The starting design is a nanobody against a YdcF family protein from Acetobacteraceae. No binder here has been made or assayed, and all structures and binding effects are computed.

Target: MAVIAVKDIRTTPELSDVAVIFGTAVTAEGEPRWALRERLKTGLSLWKNKKATVLMVSGAIEKKNHNQDEAQIMAHWLEKEGVPAQAIMIDSHGNNTWCTAQNTARFFPHRRLIVVTQWFHVARARWALSQFDFQHISAAYPRHFKIIEIWYLFREAIAWPAYMLLK

Starting binder: QVQLQESGGGLVQAGGSLRLSCAASGTDFIVNLMGWYRQAPGKEREFVATITFSGRTKYADSVKGRFTISRDNAKNTVYLQMNSLKPEDTAVYYCAVWLILDPDYPYWGQGTQVTVSS

Predicted starting complex, target first:
């Protein structure tokens, strides 16, 4: 757990073709919650600084998000911040990290990627993408942290064995 | 290069309908955004409607409720169903497409004339 987290914390974004922004919680009103908004701000900065040409937003439609399409909400947020629609690829079938990786490989085979998610999730996200023959995967994560994220690090360590078996 | 084949224009009476089609070929890349723009004589080209690969649509206010954009991703084809046509809709209609990895570089069709007589 700590070894995986430390390795991925030191990863910095590299010039890439696509930044893949992983979805997370939204409100009943269809707004990104804090964690998702921080991911979106990170991805927006990458696009504005020309670190990525395209932003892929990946999420799902599930009961836990009030039957809202997370990816469409992410796209709407980015458009309001000035990202043109043609620079956004929307994946509404990113039900989990593996699904997002699979869909990324379908849309952007062999491209240079930046993974955009919270620091505690980066290792699993990069690992999933590496299983689809991506050779250039860097990461960017929000620099604003909450104490609850220490608990999420433990959760990631528990999830790794199960995740690898489901592969 | 991307090839755009537009069809469906013509002359129609006010209140009538037309369906425009535009098929994109000649690329292995995903076509992300597809859409329609129009240019009336003496005016600047204006936005009509767009649709993303995922089906997210946008419309100009002047056509909302009358025009419907749709696409068939298997055929790389975008459609514009134009109902309740008005003389003000008379223009050359241009198909526009954006490849997924070239968001700054749209490809344009040659245009198709739509004429709405009173």
């Amino acid at each position: 757990m700590a070894v995986i987290a430390v390795k991925d914390i030191r990863t910095t974004p590299e010039l890439s073709d696509v930044a893949v922004i992983f979805g997370t919680a939204v409100t009943a009103e269809g707004e990104p919650r804090w964690a998702l908004r921080e991911r979106l701000k990170t991805g927006l900065s990458l696009w504005k600084n020309k670190k990525a040409t395209v932003l892929m937003v990946s999420g799902a439609i599930e009961k836990k998000n009030h039957n809202q399409d997370e990816a469409q909400i992410m796209a709407h947020w980015l458009e309001k911040e000035g990202v043109p629609a043609q620079a956004i690829m929307i994946d509404s079938h990113g039900n989990n990290t593996w699904c997002t990786a699979q869909n990324t490989a379908r849309f952007f085979p062999h491209r240079r990627l930046i993974v955009v998610t919270q620091w505690f999730h980066v290792a699993r996200a990069r690992w999933a993408l590496s299983q689809f023959d991506f050779q250039h995967i860097s990461a960017a994560y929000p620099r604003h942290f909450k104490i609850i994220e220490i608990w999420y690090l433990f959760r990631e360590a528990i999830a790794w064995p199960a995740y690898m078996l489901l592969k | 290069q991307v090839q755009l084949q537009e069809s469906g224009g013509g002359l129609v009476q006010a209140g009538g309908s037309l369906r425009l089609s535009c098929a994109a070929s000649g690329t292995d890349f995903i076509v992300n955004l597809m859409g329609w723009y129009r240019q009336a004589p003496g005016k600047e080209r204006e936005f009509v409607a767009t649709i993303t690969f995922s089906g997210r649509t946008k419309y100009a206010d002047s056509v909302k409720g009358r025009f419907t954009i749709s696409r068939d991703n298997a055929k790389n084809t975008v459609y514009l169903q134009m109902n309740s046509l008005k003389p003000e809709d008379t223009a050359v209609y241009y198909c526009a497409v954006w490849l997924i990895l070239d968001p700054d570089y749209p490809y344009w069709g040659q245009g198709t004339q739509v004429t709405v007589s009173s």

Residues are numbered sequentially along each chain, not by an antibody scheme. In CDR1, the binder's N32 hydrogen-bonds to the backbone of target Q86 and I88, with I30 against target F107 and L33 against target Q86. CDR2 reaches from target M89 and F107 to Q72, H76 and E79. CDR3 covers target T53, V54, Q86, A87, M89, F108 and R111.

Each variant changes the binder and is compared with its parent, the best design up to that point.

## Variant 1: F53Y+S54N

In CDR2, F53 packs on target M89 and F107, while S54 touches target I90 and hydrogen-bonds to Q72. Given F53Y+S54N, the model would expect binding that is essentially unaltered, and the parent stays.

Y53 keeps the same partners, probably because it keeps an aromatic ring. The binder's N54 and R56 lose hydrogen bonds while its I100 gains target F107, which may even out.

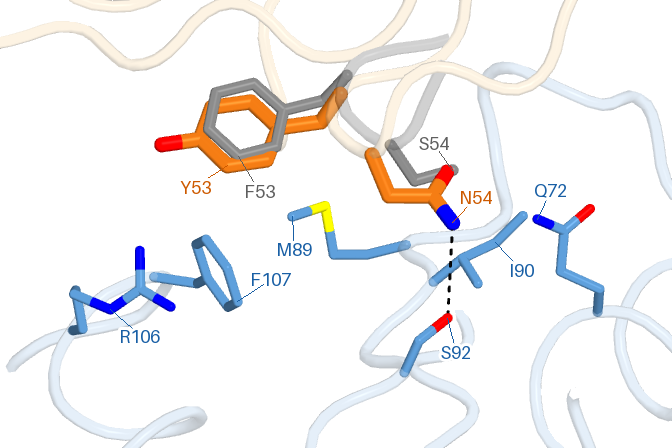
F53Y+S54N near target Q72, M89, I90 and F107, with old side chains gray, new ones orange and target residues blue. Only one of the repeated predictions is pictured each time, with dashes for its possible hydrogen bonds; some don't hold up in repeat predictions, and the text doesn't count them.

## Variant 2: L33Q+R56L

L33 rests on target Q86. R56, in CDR2, hydrogen-bonds to target Q72 and H76 and forms a salt bridge with E79. If the binder is given L33Q+R56L, it will likely bind far worse.

No reliable pose emerges. Leucine cannot make arginine's polar bonds, and glutamine may pack poorly at 33, but the two effects cannot be separated.

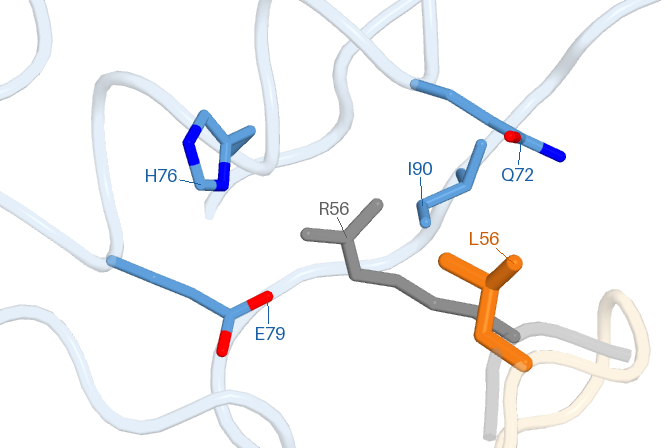
R56L beside target Q72, H76, E79 and I90.

## Variant 3: R56I+L101M

R56 bonds to target Q72, H76 and E79, and L101, in CDR3, lies against target F108 and R111. Were the binder to take on R56I+L101M, the predicted result would be improved binding. This becomes the parent.

I56 packs on target Q72 and I90. M101 keeps leucine's partners and adds target D17, V18 and V54, suggesting that a longer, flexible chain fills this site better. Either change could supply the gain. Elsewhere, L33 picks up target A85, and I100 target F107.

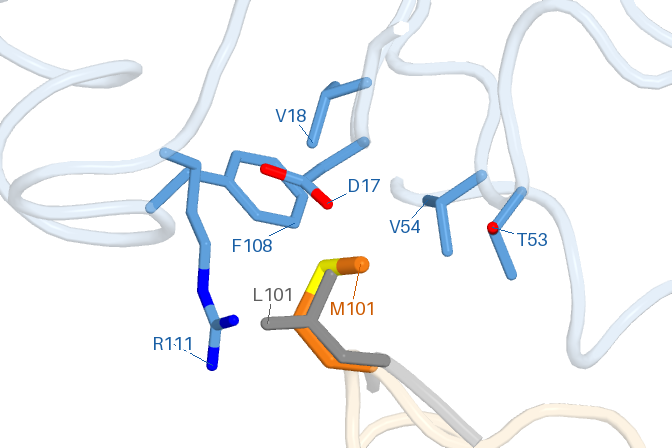
L101M among target D17, V18, V54, F108 and R111.

## Variant 4: F53H+I100R

F53 and CDR3's I100 both touch target M89 and F107, and I100 also meets F108. It is through F53H+I100R that the binder is modified, and its predicted affinity falls sharply.

The model cannot place this variant with confidence. A more polar ring and a charged chain are probably poor partners for this hydrophobic patch.

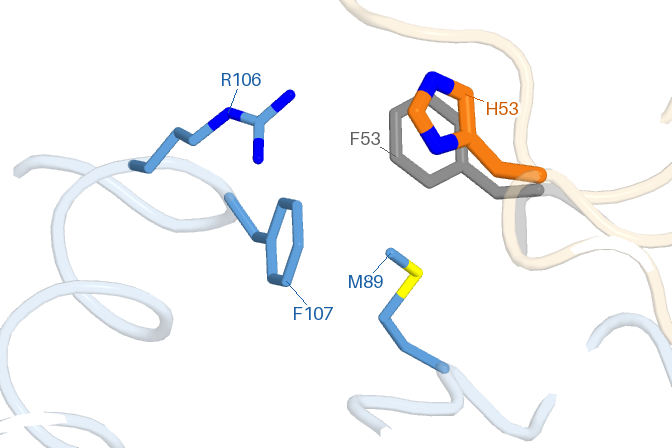
F53H near target M89, R106 and F107, with the variant laid onto the parent's pose.

## Variant 5: L33P+P103F

L33 touches target A85 and Q86, and P103, in CDR3, sits against target T53, V54, Q86 and A87. Given L33P+P103F, the model would expect greatly diminished binding.

The pose becomes uncertain. Proline may distort the backbone at 33, and phenylalanine may be too bulky for the spot P103 occupies.

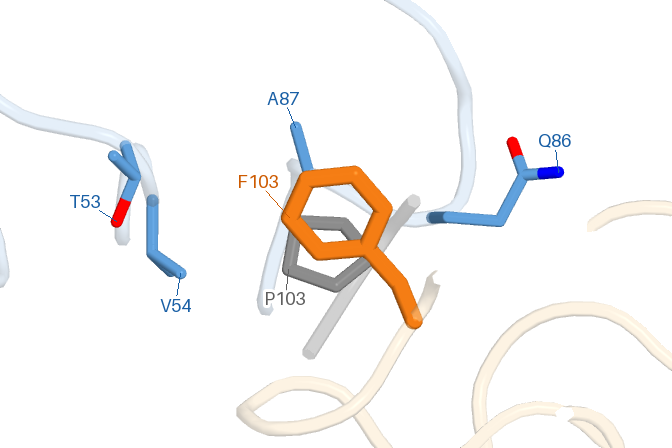
P103F beside target T53, V54, Q86 and A87.

## Variant 6: L33E+I100P

L33 lies on target A85 and Q86, and I100 on target M89, F107 and F108. If the binder is given L33E+I100P, it will likely bind much more weakly.

No dependable complex is found. Glutamate puts charge into a packing position and proline restricts the CDR3 backbone, so either could be responsible.

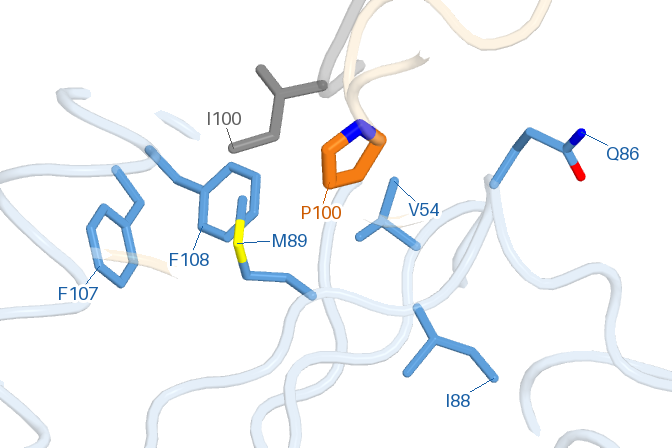
I100P near target M89, F107 and F108.

## Variant 7: N32I+T52P

N32 hydrogen-bonds to the backbone of target Q86 and I88, while T52, in CDR2, only grazes target I90. Were the binder to take on N32I+T52P, the expected result would be a large loss of binding.

The binder has no settled placement. Isoleucine lacks the amide that makes those bonds, a plausible cause, though proline could also disturb CDR2.

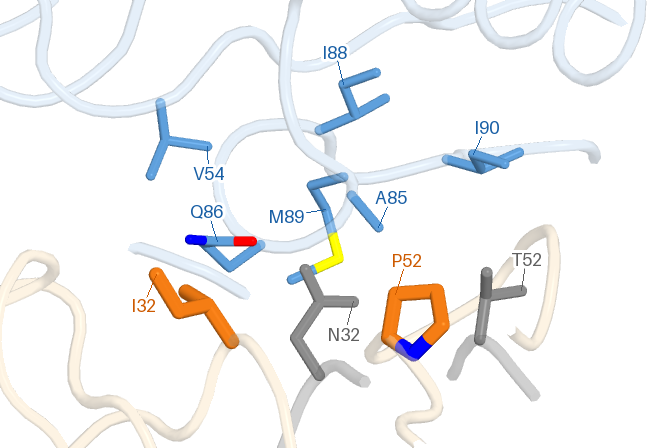
N32I+T52P near target Q86, I88 and I90.

## Variant 8: S54D+I100V

In this parent S54 just brushes target I90, and I100 packs on target M89, F107 and F108. It is through S54D+I100V that the binder is modified, and its computed affinity falls.

D54 packs on target I90 and hydrogen-bonds to Q72 and S92, but sits near the target's negatively charged D69. The shorter V100 retains only target F108. Repulsion, lost packing or both seem to outweigh the new bonds.

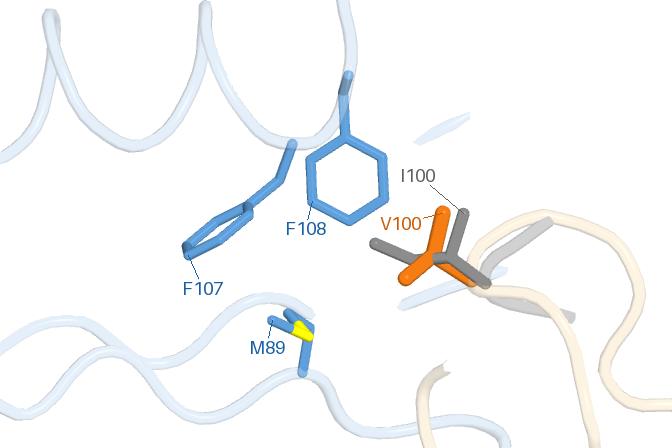
I100V beside target M89, F107 and F108.

## Variant 9: T52F+F53M

T52 is at the edge of target I90, and F53 covers target M89 and F107. Given T52F+F53M, the model would expect severely diminished binding.

F52 packs on target A85 and I90, and M53 keeps phenylalanine's partners, so the contacts do not explain the drop.

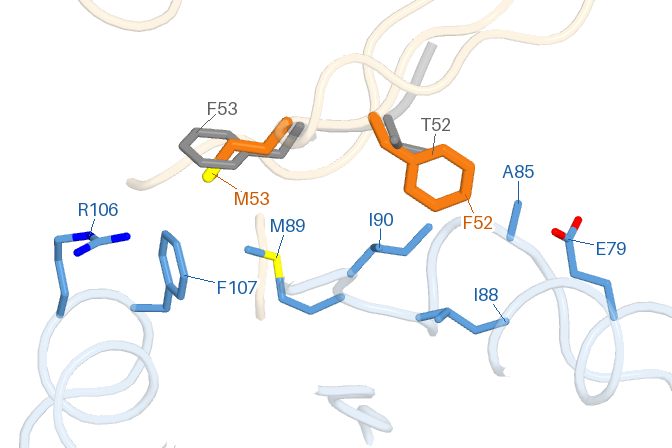
T52F+F53M near target A85, M89, I90 and F107.

## Variant 10: I30R+L33F

Within CDR1, I30 touches target F107, and L33 target A85 and Q86. If the binder is given I30R+L33F, it will likely bind far less well.

The model offers no trustworthy pose. Arginine may be a poor replacement against the target's aromatic ring, or phenylalanine may crowd position 33.

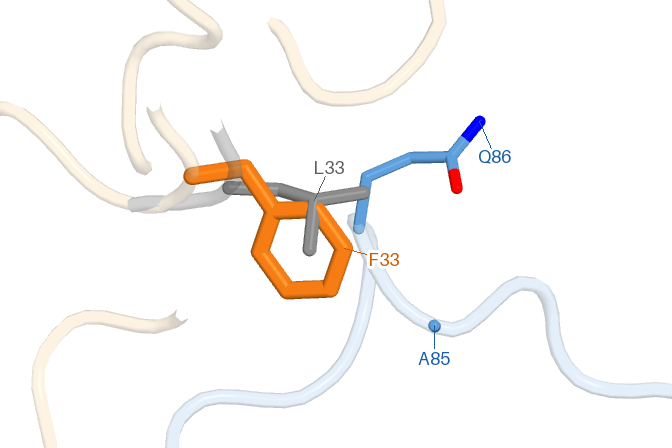
L33F beside target A85 and Q86.

## Variant 11: N32K+S54V

N32 bonds to the target backbone at Q86 and I88, and S54 lightly touches target I90. Were the binder to take on N32K+S54V, the predicted result would be a steep loss of binding.

The docking is uncertain. Lysine is longer than asparagine and cannot accept a hydrogen bond. Together with variant 7, this hints that the short amide matters, though neither variant isolates it.

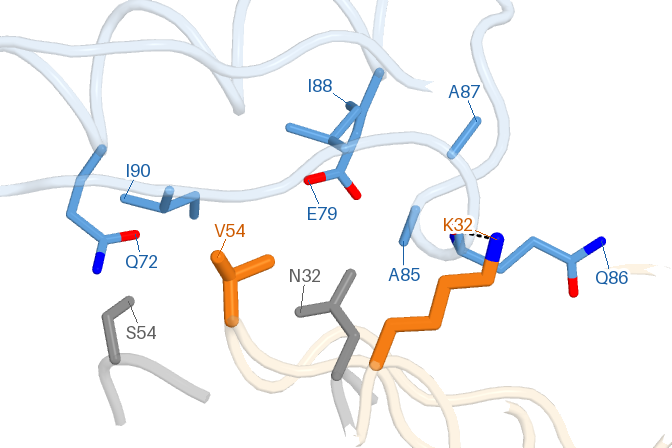
N32K+S54V near target Q72, Q86, I88 and I90.

## Variant 12: F53Y+P103R

F53 packs on target M89 and F107, and P103 on target T53, V54, Q86 and A87. It is through F53Y+P103R that the binder is modified, and its modelled affinity drops a long way.

Y53 keeps its packing and adds a hydrogen bond to target R106, but R103 makes no lasting contact. The binder's I100 trades target F107 for V54, and M101 loses target R111. Since variant 1 tolerates Y53, P103R is the likelier cause.

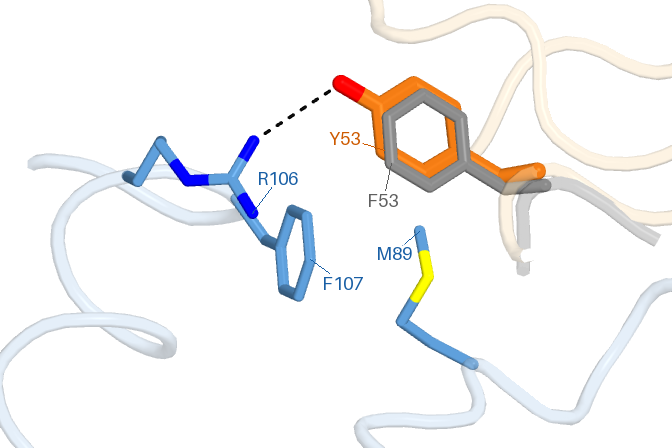
F53Y beside target M89, R106 and F107.

## Variant 13: F29Q+D102E

F29, in CDR1, skims target R111, and D102, in CDR3, has no consistent target contact. Given F29Q+D102E, the model would expect improved binding. Both changes carry forward into the new parent.

Q29 and E102 remain just as peripheral. The binder's P103 regains a backbone hydrogen bond to target Q86 seen in the starting design, while L33 loses target A85 and I100 loses target F107. The loops may settle differently, but the contacts give no clear explanation.

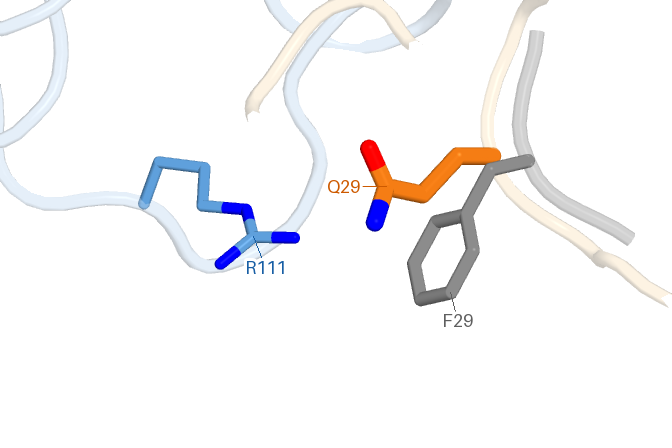
F29Q beside target R111.

## Variant 14: W98L+I100N

In CDR3, W98 rests on target Q86, and I100 on target M89 and F108. If the binder is given W98L+I100N, it will likely bind much worse.

The pose changes. L98 still touches target Q86, while N100 leaves target F108, packs on M89 and I90, and hydrogen-bonds to the I90 backbone. Smaller or more polar side chains may fail to hold CDR3 in its former place.

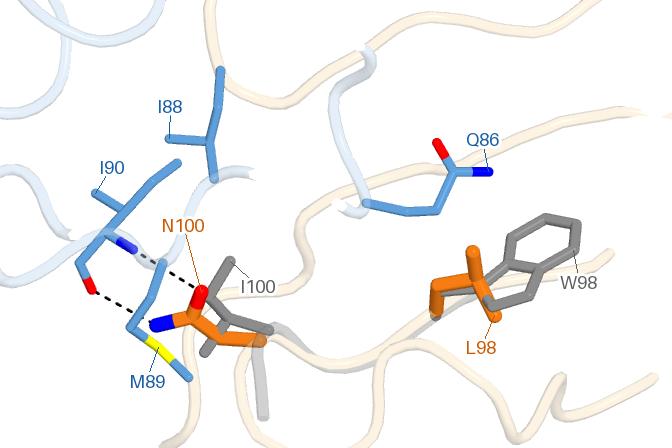
W98L+I100N near target Q86, I88, M89 and I90, with the parent laid onto the new pose.

## Variant 15: I56R+M101I

I56 packs on target Q72, and M101 on target D17, V18, V54, F108 and R111. Were the binder to take on I56R+M101I, the expected result would be a major loss of binding.

R56 restores its bonds to target Q72, H76 and E79, but I101 touches only target R111. The shorter, branched chain seems unable to reach as far as methionine.

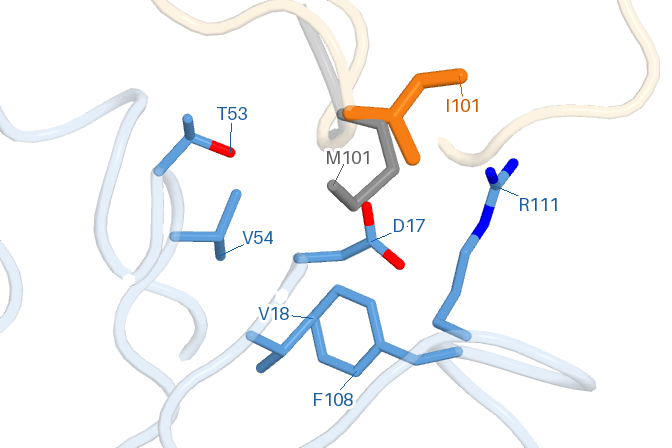
M101I among target D17, V18, V54, F108 and R111.

## Variant 16: K58Y+P103M

K58, in CDR2, forms a salt bridge with target E79. P103 packs on target T53, V54, Q86 and A87, and its backbone bonds to Q86. It is through K58Y+P103M that the binder is modified, and its predicted affinity falls steeply.

No convincing pose results. Tyrosine cannot form the salt bridge, and methionine lacks the compact ring that may shape CDR3.

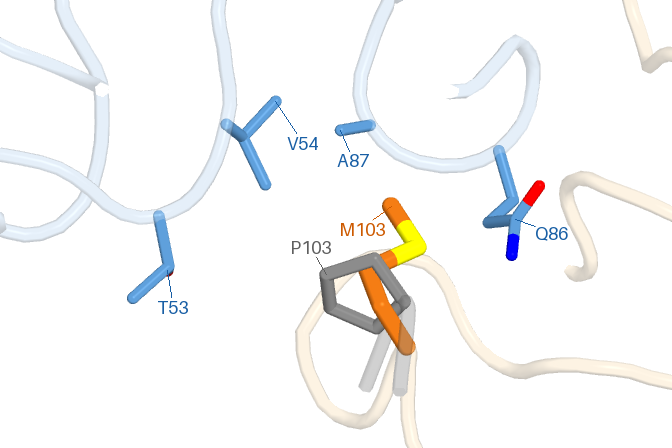
P103M beside target T53, V54, Q86 and A87.

## Variant 17: I56R+M101L

I56 touches target Q72, and M101 spans target D17, V18, V54, F108 and R111. Given I56R+M101L, which restores both starting residues, the model would expect diminished binding.

R56 again bonds to target Q72, H76 and E79, L101 reaches only target F108 and R111, and F53 loses target F107. This variant differs from variant 15 only at 101 and loses less, so leucine appears to suit that site better than isoleucine, perhaps by keeping target F108.

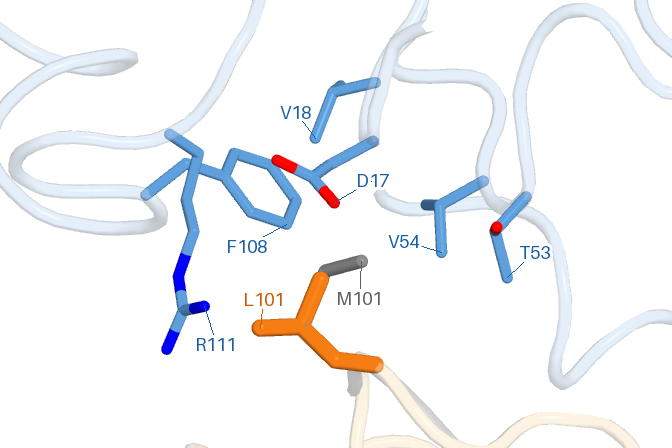
M101L among target D17, V18, V54, F108 and R111.

## What the target wants

The best design is variant 13, which carries F29Q+R56I+L101M+D102E. It has a confidently modelled interface and is predicted to bind far better than the start.

Final binder: QVQLQESGGGLVQAGGSLRLSCAASGTDQIVNLMGWYRQAPGKEREFVATITFSGITKYADSVKGRFTISRDNAKNTVYLQMNSLKPEDTAVYYCAVWLIMEPDYPYWGQGTQVTVSS

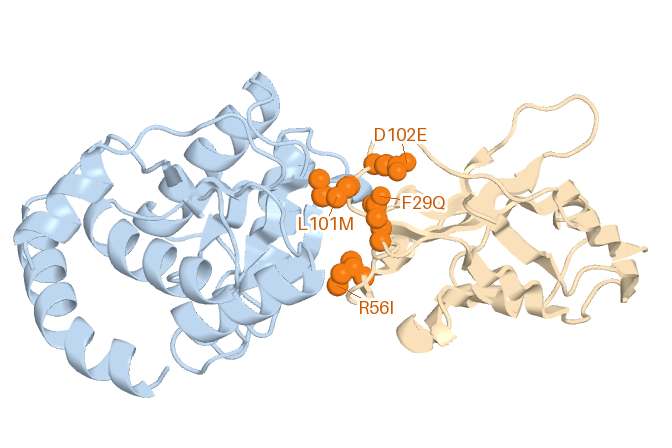
The final complex, with the target pale blue, the binder pale orange and side chains that differ from the start as orange spheres.

The predictions favor hydrophobic cover for target M89, F107 and F108, from the binder's I30, I100 and an aromatic F or Y at 53. They favor a long, flexible M101 reaching toward target V18 and V54, paired with I56, over the starting leucine and arginine. Around target Q86 they favor keeping N32 for its bonds to the backbone, L33 and W98 for packing, and a compact P103. K58 supplies a salt bridge to target E79, and Q29 with E102 helps for unclear reasons.

Changes come in pairs throughout, so most preferences at single positions are inferences. The predictions argue against charged, polar or shorter residues at binder position 100, larger residues at 103, new prolines at the interface, and possibly negative charge near target D69. Added hydrogen bonds do not appear to make up for lost packing.